Tuning an antibody against the molybdopterin synthase catalytic subunit

The starting design is an antibody Fv that sits across a helix and neighboring strands of a bacterial molybdopterin synthase catalytic subunit. Every structure and binding effect here is computed, not measured.

Target: MALKLFEVTTKPISADEVVGRLADPEVGAFTVFVGVVRNNTDGRRTLHLDYEAYPEMAEQTLAQIGAEIQERWPTVRQVAIVHRIGQQEIGETSVVIALSAAHRAELFDSLHYAIDRLKEIVPIWKKEVWTDGSVWRSEQ

Starting design: VH: EVQLQESGPGLAKPSQTLSLTCSVTGSSISSDLWNWIRKFPGNKLEYMGYIWFNGITNYNPSLKSQISITRDTSKNHYYLQLNSVTTEDTATYYCARQSLKDPSEIVWGTGTTVTVSS VL: DIVLTQSPASLPVSLGQRATISCRASKSVTDLSTKLLHWYQQKPGQPPKPLIYLASNLQSGVPARFSGSGSGTDFTLNIHPVEEEDAATYYCQHFDFKSWTFGGGTKLEIK

In silico complex, binder last:
Amino acid sequence: MALKLFEVTTKPISADEVVGRLADPEVGAFTVFVGVVRNNTDGRRTLHLDYEAYPEMAEQTLAQIGAEIQERWPTVRQVAIVHRIGQQEIGETSVVIALSAAHRAELFDSLHYAIDRLKEIVPIWKKEVWTDGSVWRSEQ
Amino acid sequence: EVQLQESGPGLAKPSQTLSLTCSVTGSSISSDLWNWIRKFPGNKLEYMGYIWFNGITNYNPSLKSQISITRDTSKNHYYLQLNSVTTEDTATYYCARQSLKDPSEIVWGTGTTVTVSS
Amino acid sequence: DIVLTQSPASLPVSLGQRATISCRASKSVTDLSTKLLHWYQQKPGQPPKPLIYLASNLQSGVPARFSGSGSGTDFTLNIHPVEEEDAATYYCQHFDFKSWTFGGGTKLEIK
């Protein structure tokens, strides 16, 4: 059964579940990035973040990143990128990036590339909501 | 500051190919989404298509047999070709940039009017 | 494909009153949690001006008398109080990955 490797969802996401999508008897290593909602204050306490997206375009750009990685680092077997959108509380997981290979050699540089590339091209953005009654702001 | 400027012939004859240029300053066309839109004399807007930062194109199905959108990244221009035009293609043509990082960032060109007549 | 139907096509309004413009989509334009519906203002001789994005968010520099609301298939642009400079044609717009779709437009006229 083929699992979805590049996904934008409103449902909670789990690093273990995303890594499980890459299960393969020939895989000997994974690298994983877990992005979490954190208290981001310039002297303000963040209540939650709202992530919004163009979901179909976002999934296409996530898949594009996966293709770029496999072309540049041919020992990377699979790439999964799952991003949550909608309202999220502090400490919740907003994104999981998982890469698999037989050996670890290319898994670190490729993960770094995935993180940077996600910020560059994926049409997902966030709004911050603060404890001091601040109104919604679109992310720059 | 991102600025877009359309240029084209002003006048075309039926059955000809219409060719328009969008000149872009303040941003590279190797990022974001680059669109063509037209407005007919009756004030109806029609989306024509886009070219994406990676060169992938997508066209309005009603125009698919006539339209081609291309780019020249070294000149920072992108182009519209519309084949086999008729008088019904008389319109003001706009190019527009949609930021992929900020949904509030959309920039339109000033528009160029093309009249298709015998 | 999605069709956006705006009503009314023409809207005469007195200064200081409320203008309400409706946009109905043939299918839901809410993808997951994101409301992919936008509003534009266009005056003669000018390109369309972005007004509201993602149903209810005001573009920078747009006065607070403009507001947007709605979800699913039914969306509304409100202008209150209407001022002289608001005479224009208003369009709703939807973008999915494959296309932008525009409504037919609503011409706001000051009585």
């Amino acid at each position: 059964m083929a699992l979805k490797l590049f996904e934008v969802t409103t449902k909670p996401i789990s690093a273990d579940e995303v890594v499980g999508r890459l299960a393969d008897p020939e895989v000997g290593a994974f690298t994983v990035f877990v992005g979490v909602v954190r208290n981001n204050t310039d002297g303000r306490r963040t209540l939650h973040l709202d992530y919004e997206a163009y979901p179909e375009m976002a999934e296409q750009t996530l898949a594009q990143i996966g293709a770029e990685i496999q072309e540049r680092w041919p020992t990377v077997r699979q790439v999964a990128i799952v991003h949550r959108i909608g309202q999220q509380e502090i400490g919740e997981t907003s994104v999981v990036i998982a890469l698999s290979a037989a050996h670890r050699a290319e898994l670190f540089d490729s993960l770094h590339y995935a993180i940077d590339r996600l910020k560059e091209i994926v049409p997902i953005w966030k709004k911050e909501v603060w404890t001091d009654g601040s109104v919604w702001r679109s992310e720059q | 500051e991102v600025q877009l400027q359309e240029s084209g012939p002003g006048l075309a004859k039926p059955s000809q190919t219409l060719s328009l240029t969008c000149s872009v300053t303040g941003s590279s066309i190797s990022s974001d989404l680059w669109n063509w839109i037209r407005k007919f004399p009756g004030n109806k807007l029609e989306y024509m298509g886009y070219i994406w930062f990676n060169g992938i194109t997508n066209y309005n199905p009603s125009l698919k047999s006539q339209i081609s959108i291309t780019r020249d990244t070294s000149k920072n221009h992108y182009y519209l070709q519309l084949n086999s035009v008729t008088t019904e293609d008389t319109a003001t043509y706009y190019c527009a940039r949609q930021s992929l990082k900020d949904p509030s960032e959309i920039v339109w060109g000033t528009g160029t009017t093309v009249t298709v007549s015998s | 494909d999605i069709v956006l139907t705006q009503s009314p096509a023409s809207l005469p309004v007195s200064l200081g009153q409320r203008a309400t413009i409706s946009c109905r989509a043939s299918k839901s334009v809410t993808d997951l949690s994101t409301k992919l519906l936008h509003w534009y203002q266009q005056k003669p001789g000018q390109p369309p001006k972005p007004l509201i994005y993602l149903a209810s968010n005001l573009q920078s520099g747009v006065p607070a008398r403009f507001s947007g609301s709605g979800s699913g298939t039914d969306f509304t642009l409100n202008i209150h109080p209407v001022e002289e400079e608001d005479a224009a044609t208003y369009y709703c717009q939807h973008f999915d990955f494959k296309s932008w779709t525009f409504g037919g437009g609503t011409k706001l006229e000051i009585k």

Numbering is sequential along each chain, and residues without a chain name or swap belong to the target. Both antibody chains close around M57 on the helix. The light-chain loops also cover A53 through E56, while heavy-chain CDR-H3 reaches toward E120, P123 and W125. Each variant is compared with the reference, the best design so far, and only improvements are carried forward.

1. What does heavy-chain L100S do to a CDR-H3 leucine that rests on M57 and P123? The swap is predicted to be neutral. Serine only grazes I121, V122, P123 and W125, while light-chain L32 picks up T10. The leucine's packing appears dispensable here.

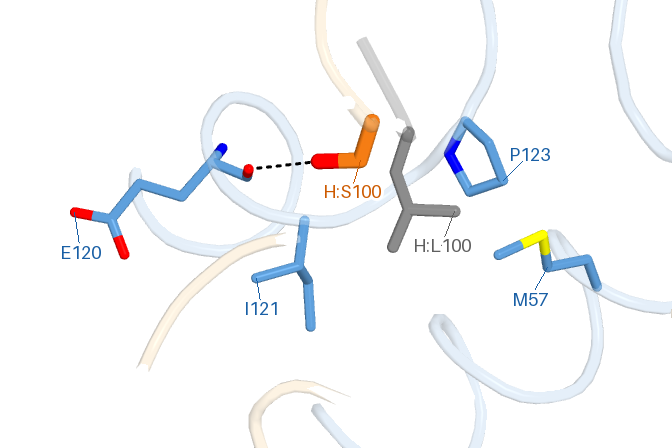
Heavy-chain L100S near M57, E120, I121 and P123, with the old side chain gray, the new one orange and target residues blue. These views use one predicted model apiece and draw its polar contacts as dashes; the text counts only contacts that most of the models share.

2. How do heavy-chain F53M, L100W and P103D fare together? The original residues touch I121, M57 and P123, and W125, respectively. The combination is predicted to be deleterious. No reliable binding pose emerges, and no single swap can be blamed.

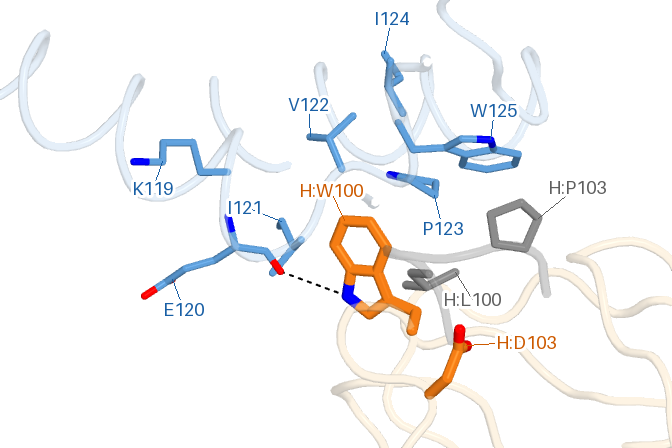
Heavy-chain L100W and P103D beside the target stretch from K119 to W125.

3. What happens with light-chain T34Y, where threonine packs against A53 and hydrogen-bonds to its backbone? The predicted effect is deleterious. The complex cannot be placed with confidence, perhaps because tyrosine is too long to reproduce a short hydroxyl's bond to the strand.

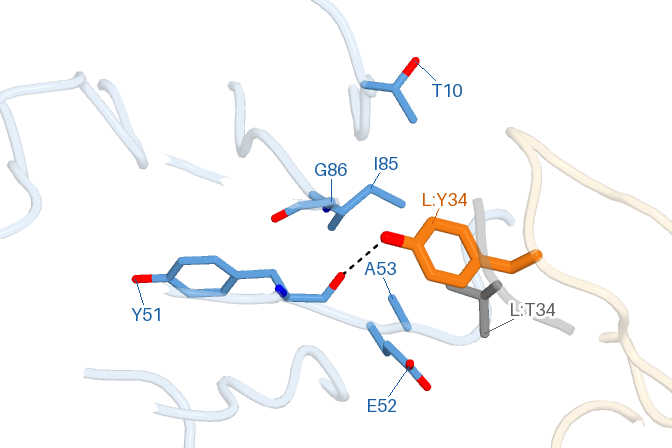
Light-chain T34Y with target T10, Y51, E52, A53, I85 and G86.

4. Can methionine stand in for the leucine lying against M57, as in heavy-chain L33M? This swap is predicted to be deleterious. With no dependable pose, the reason is a guess: branched leucine may give M57 a firmer surface than a flexible chain does.

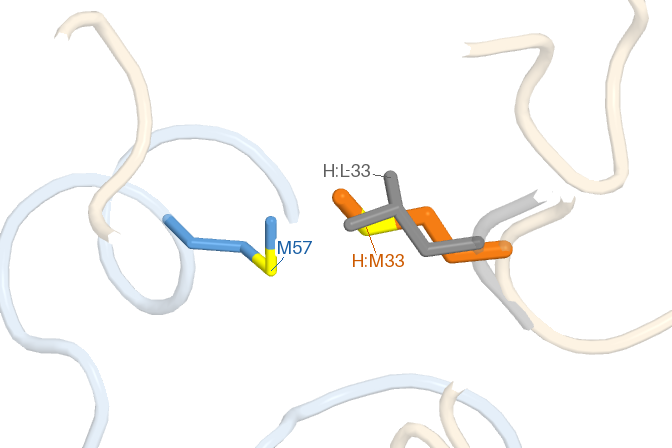
Heavy-chain L33M next to target M57.

5. What about light-chain T34H, which puts a smaller ring at the threonine bonded to the A53 backbone? It too is predicted to be deleterious, and its pose is uncertain. Histidine can form hydrogen bonds, so size and geometry probably matter here more than polarity alone.

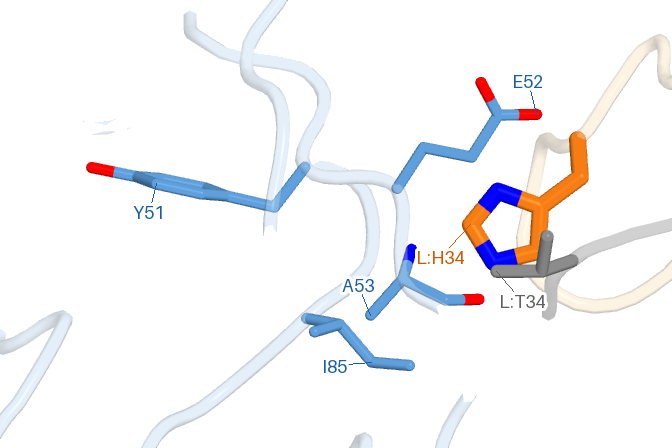
Light-chain T34H with target Y51, E52, A53 and I85.

6. How does light-chain L32V affect the leucine nestled among V8, P55 and I85? Shortening it is predicted to be deleterious. The model settles on no convincing pose. Valine is still hydrophobic, but may lack the reach to span this patch.

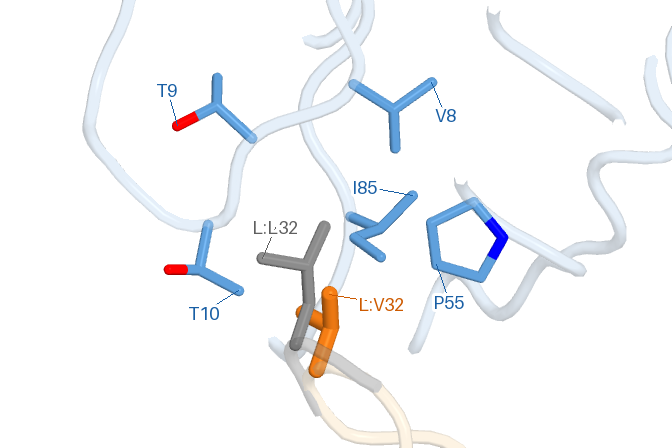
Light-chain L32V with target V8, T9, T10, P55 and I85.

7. Does an aromatic ring suit the spot where a CDR-L2 leucine meets W125? Light-chain L54Y is predicted to be deleterious. Its placement is unreliable, so contacts offer no explanation, though the ring may simply be too bulky.

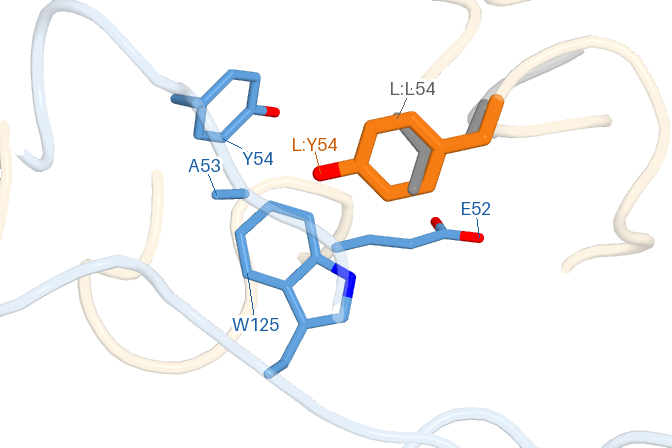
Light-chain L54Y, laid onto the earlier design's pose, with target E52, A53, Y54 and W125.

8. And light-chain L54P, at the same leucine beside W125? The prediction is again deleterious, with no trustworthy pose. Proline is shorter and constrains the backbone. Together, the two swaps suggest that leucine's particular shape suits this site.

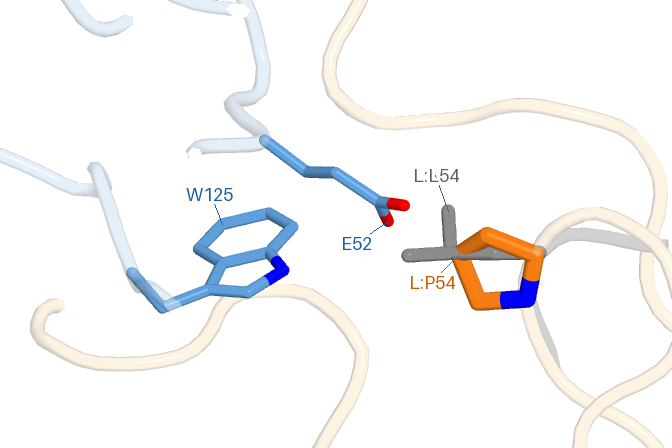
Light-chain L54P, laid onto the earlier design's pose, with target E52 and W125.

9. What comes of light-chain F97A, which removes a CDR-L3 ring lying along E56, M57 and Q60? The swap is predicted to be strongly beneficial, and this variant becomes the reference. Alanine touches the same residues, but the heavy-chain contacts shift. Heavy-chain F53 trades I121 for Q64, heavy-chain D102 meets W125, and heavy-chain P103 reaches M57, while heavy-chain W52 leaves M57 and T61. The phenylalanine may have been crowding the helix and keeping the antibody from settling.

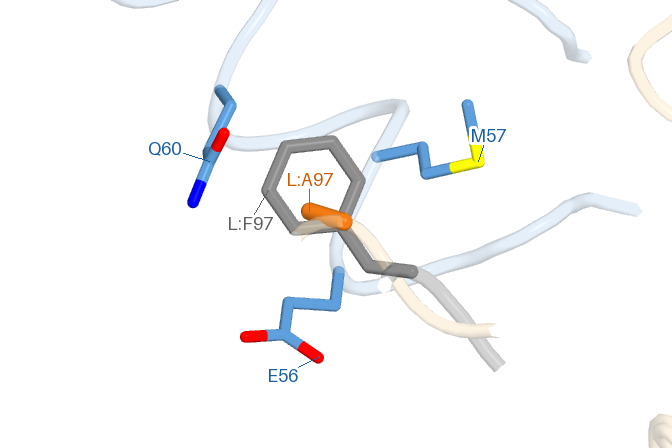
Light-chain F97A against target E56, M57 and Q60.

10. How does heavy-chain K101T play out? In the new reference, this lysine hydrogen-bonds to the backbones of K119 and V122 and packs against I121, V122 and S138. The swap is predicted to be deleterious. Threonine keeps only I121, and neighboring CDR-H3 residues lose their hold on Y54, M57 and W125. In this setting, the lysine's long reach seems to anchor the loop.

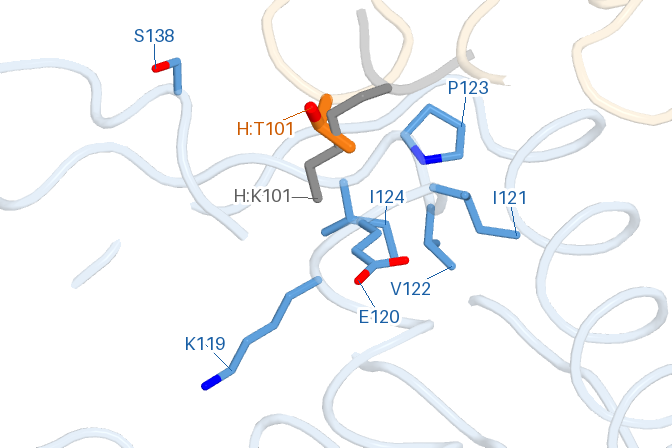
Heavy-chain K101T with target K119 through I124 and S138.

11. What does heavy-chain L100W do alone, now that the leucine sits on I121? It is predicted to be strongly deleterious, and no credible pose remains. Since serine was tolerated here earlier, the likely problem is tryptophan's bulk more than the missing leucine.

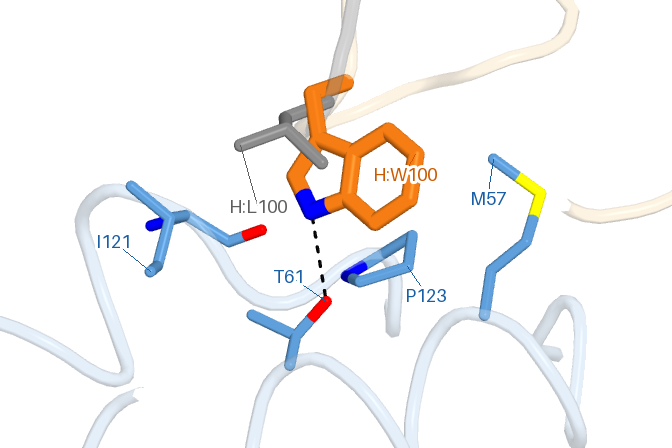
Heavy-chain L100W with target M57, T61, I121 and P123.

12. Can a ring replace the lysine bonded to the K119 and V122 backbones, as in heavy-chain K101F? The change is predicted to be deleterious. Phenylalanine packs along K119 through V122 and against S138, but cannot donate the lysine's hydrogen bonds. Broad packing apparently does not make up for them.

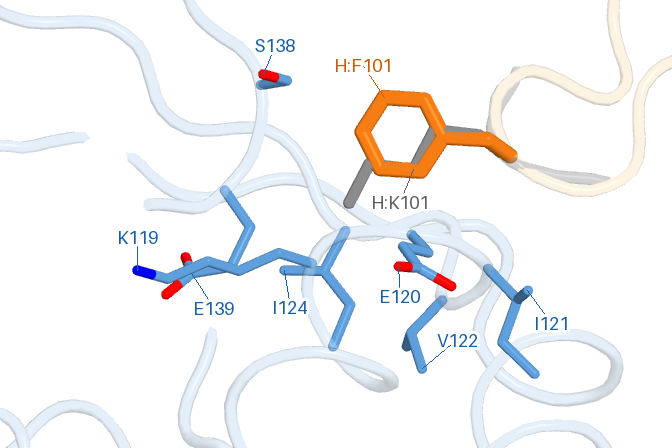
Heavy-chain K101F with target K119 through V122, I124, S138 and E139.

13. What follows from light-chain D31E, which lengthens an aspartate resting on P55? The predicted result is deleterious. Glutamate keeps P55 but brings its negative charge near E56, which probably repels it. Across the interface, heavy-chain K101 also loses its bonds to the target backbone.

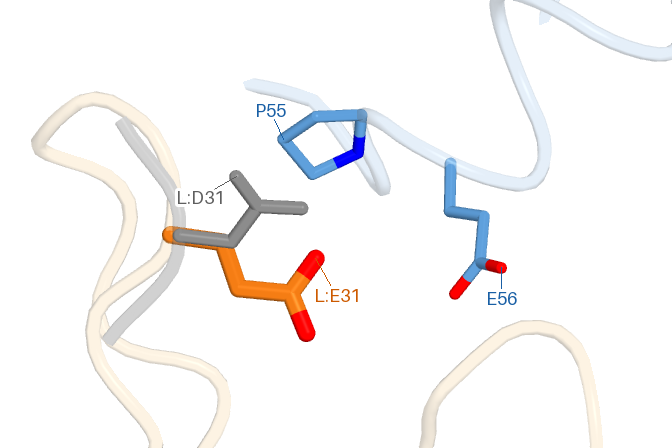
Light-chain D31E beside target P55 and E56.

14. How do heavy-chain Q98K, heavy-chain K101T and light-chain K98S work as a set? The glutamine only brushes M57, the heavy-chain lysine bonds to the K119 and V122 backbones, and the light-chain lysine hardly reaches E56. Together they are predicted to be beneficial, and all three enter the reference. Heavy-chain K98 packs against Y54 and hydrogen-bonds to it. Light-chain S98 bonds to E56 through both side chain and backbone, and heavy-chain T101 touches I121 while its backbone bonds to W125. Because heavy-chain K101T was unfavorable alone, its partners probably compensate or change its setting, though neither can be credited individually.

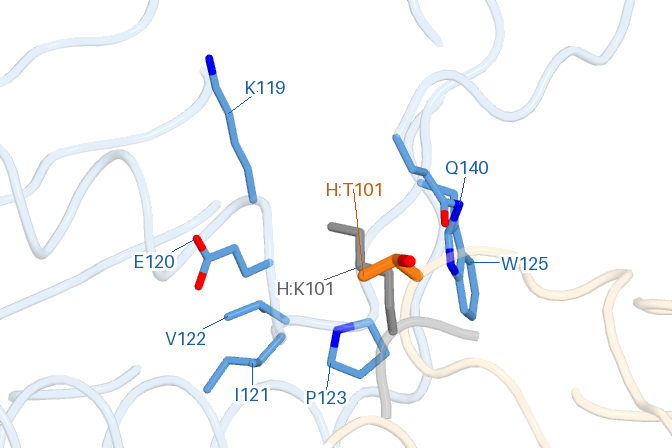
Heavy-chain K101T with target K119 through P123, W125 and Q140.

15. What is the effect of heavy-chain W52L, at a CDR-H2 tryptophan spread over M57, Q60 and T61? The swap is predicted to be beneficial and joins the reference. Leucine keeps only M57, and heavy-chain T101 loses its contacts with I121 and W125. Those losses do not explain the gain, but a smaller side chain may again ease crowding along the helix.

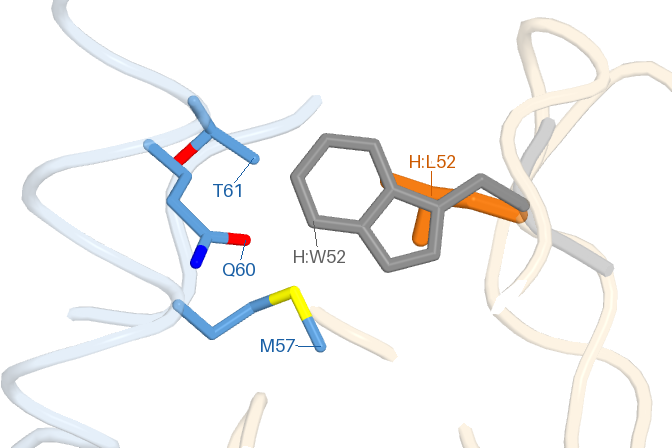
Heavy-chain W52L against target M57, Q60 and T61.

16. What does light-chain S33Y change, where serine just skims T10, Y51, E52 and G86? It is predicted to be neutral, so the reference stands. Tyrosine hydrogen-bonds to D50 and packs against E52 and G86. These contacts may be offset by the cost of stripping water from acidic residues.

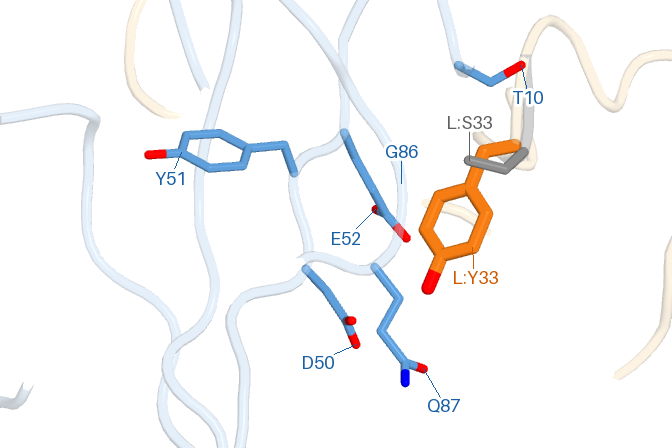
Light-chain S33Y with target T10, D50, Y51, E52, G86 and Q87.

The best design overall is variant 15, carrying heavy-chain W52L, Q98K and K101T with light-chain F97A and K98S. It is predicted to bind far better than the start, with a confidently modelled interface.

Final design: VH: EVQLQESGPGLAKPSQTLSLTCSVTGSSISSDLWNWIRKFPGNKLEYMGYILFNGITNYNPSLKSQISITRDTSKNHYYLQLNSVTTEDTATYYCARKSLTDPSEIVWGTGTTVTVSS VL: DIVLTQSPASLPVSLGQRATISCRASKSVTDLSTKLLHWYQQKPGQPPKPLIYLASNLQSGVPARFSGSGSGTDFTLNIHPVEEEDAATYYCQHFDASSWTFGGGTKLEIK

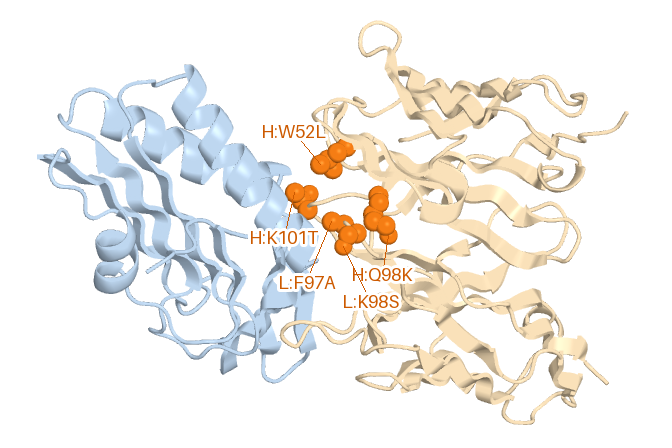
The whole final complex, with the target pale blue, the binder pale orange and side chains that differ from the start as orange spheres.

So what does this target want? The predictions favor modest hydrophobic side chains along the M57 helix: leucine at heavy-chain 33 and 52, and alanine at light-chain 97. Aromatics still have a place, with heavy-chain Y50 and light-chain F95 also touching M57, although these were never varied. Leucine is preferred at light-chain 32, against V8, P55 and I85, and at light-chain 54, against W125.

Among polar contacts, the predictions favor threonine at light-chain 34 for the A53 backbone. They also favor heavy-chain K98 against Y54 and light-chain S98 bonded to E56, tested only as a set with heavy-chain T101. Without those partners, lysine is preferred at heavy-chain 101.

They argue against tryptophan at heavy-chain 100, rings at light-chain 34 and 54, phenylalanine at light-chain 97, and a longer acid at light-chain 31 near E56. On this surface, a side chain that fits is predicted to do more than one that simply touches more of the target.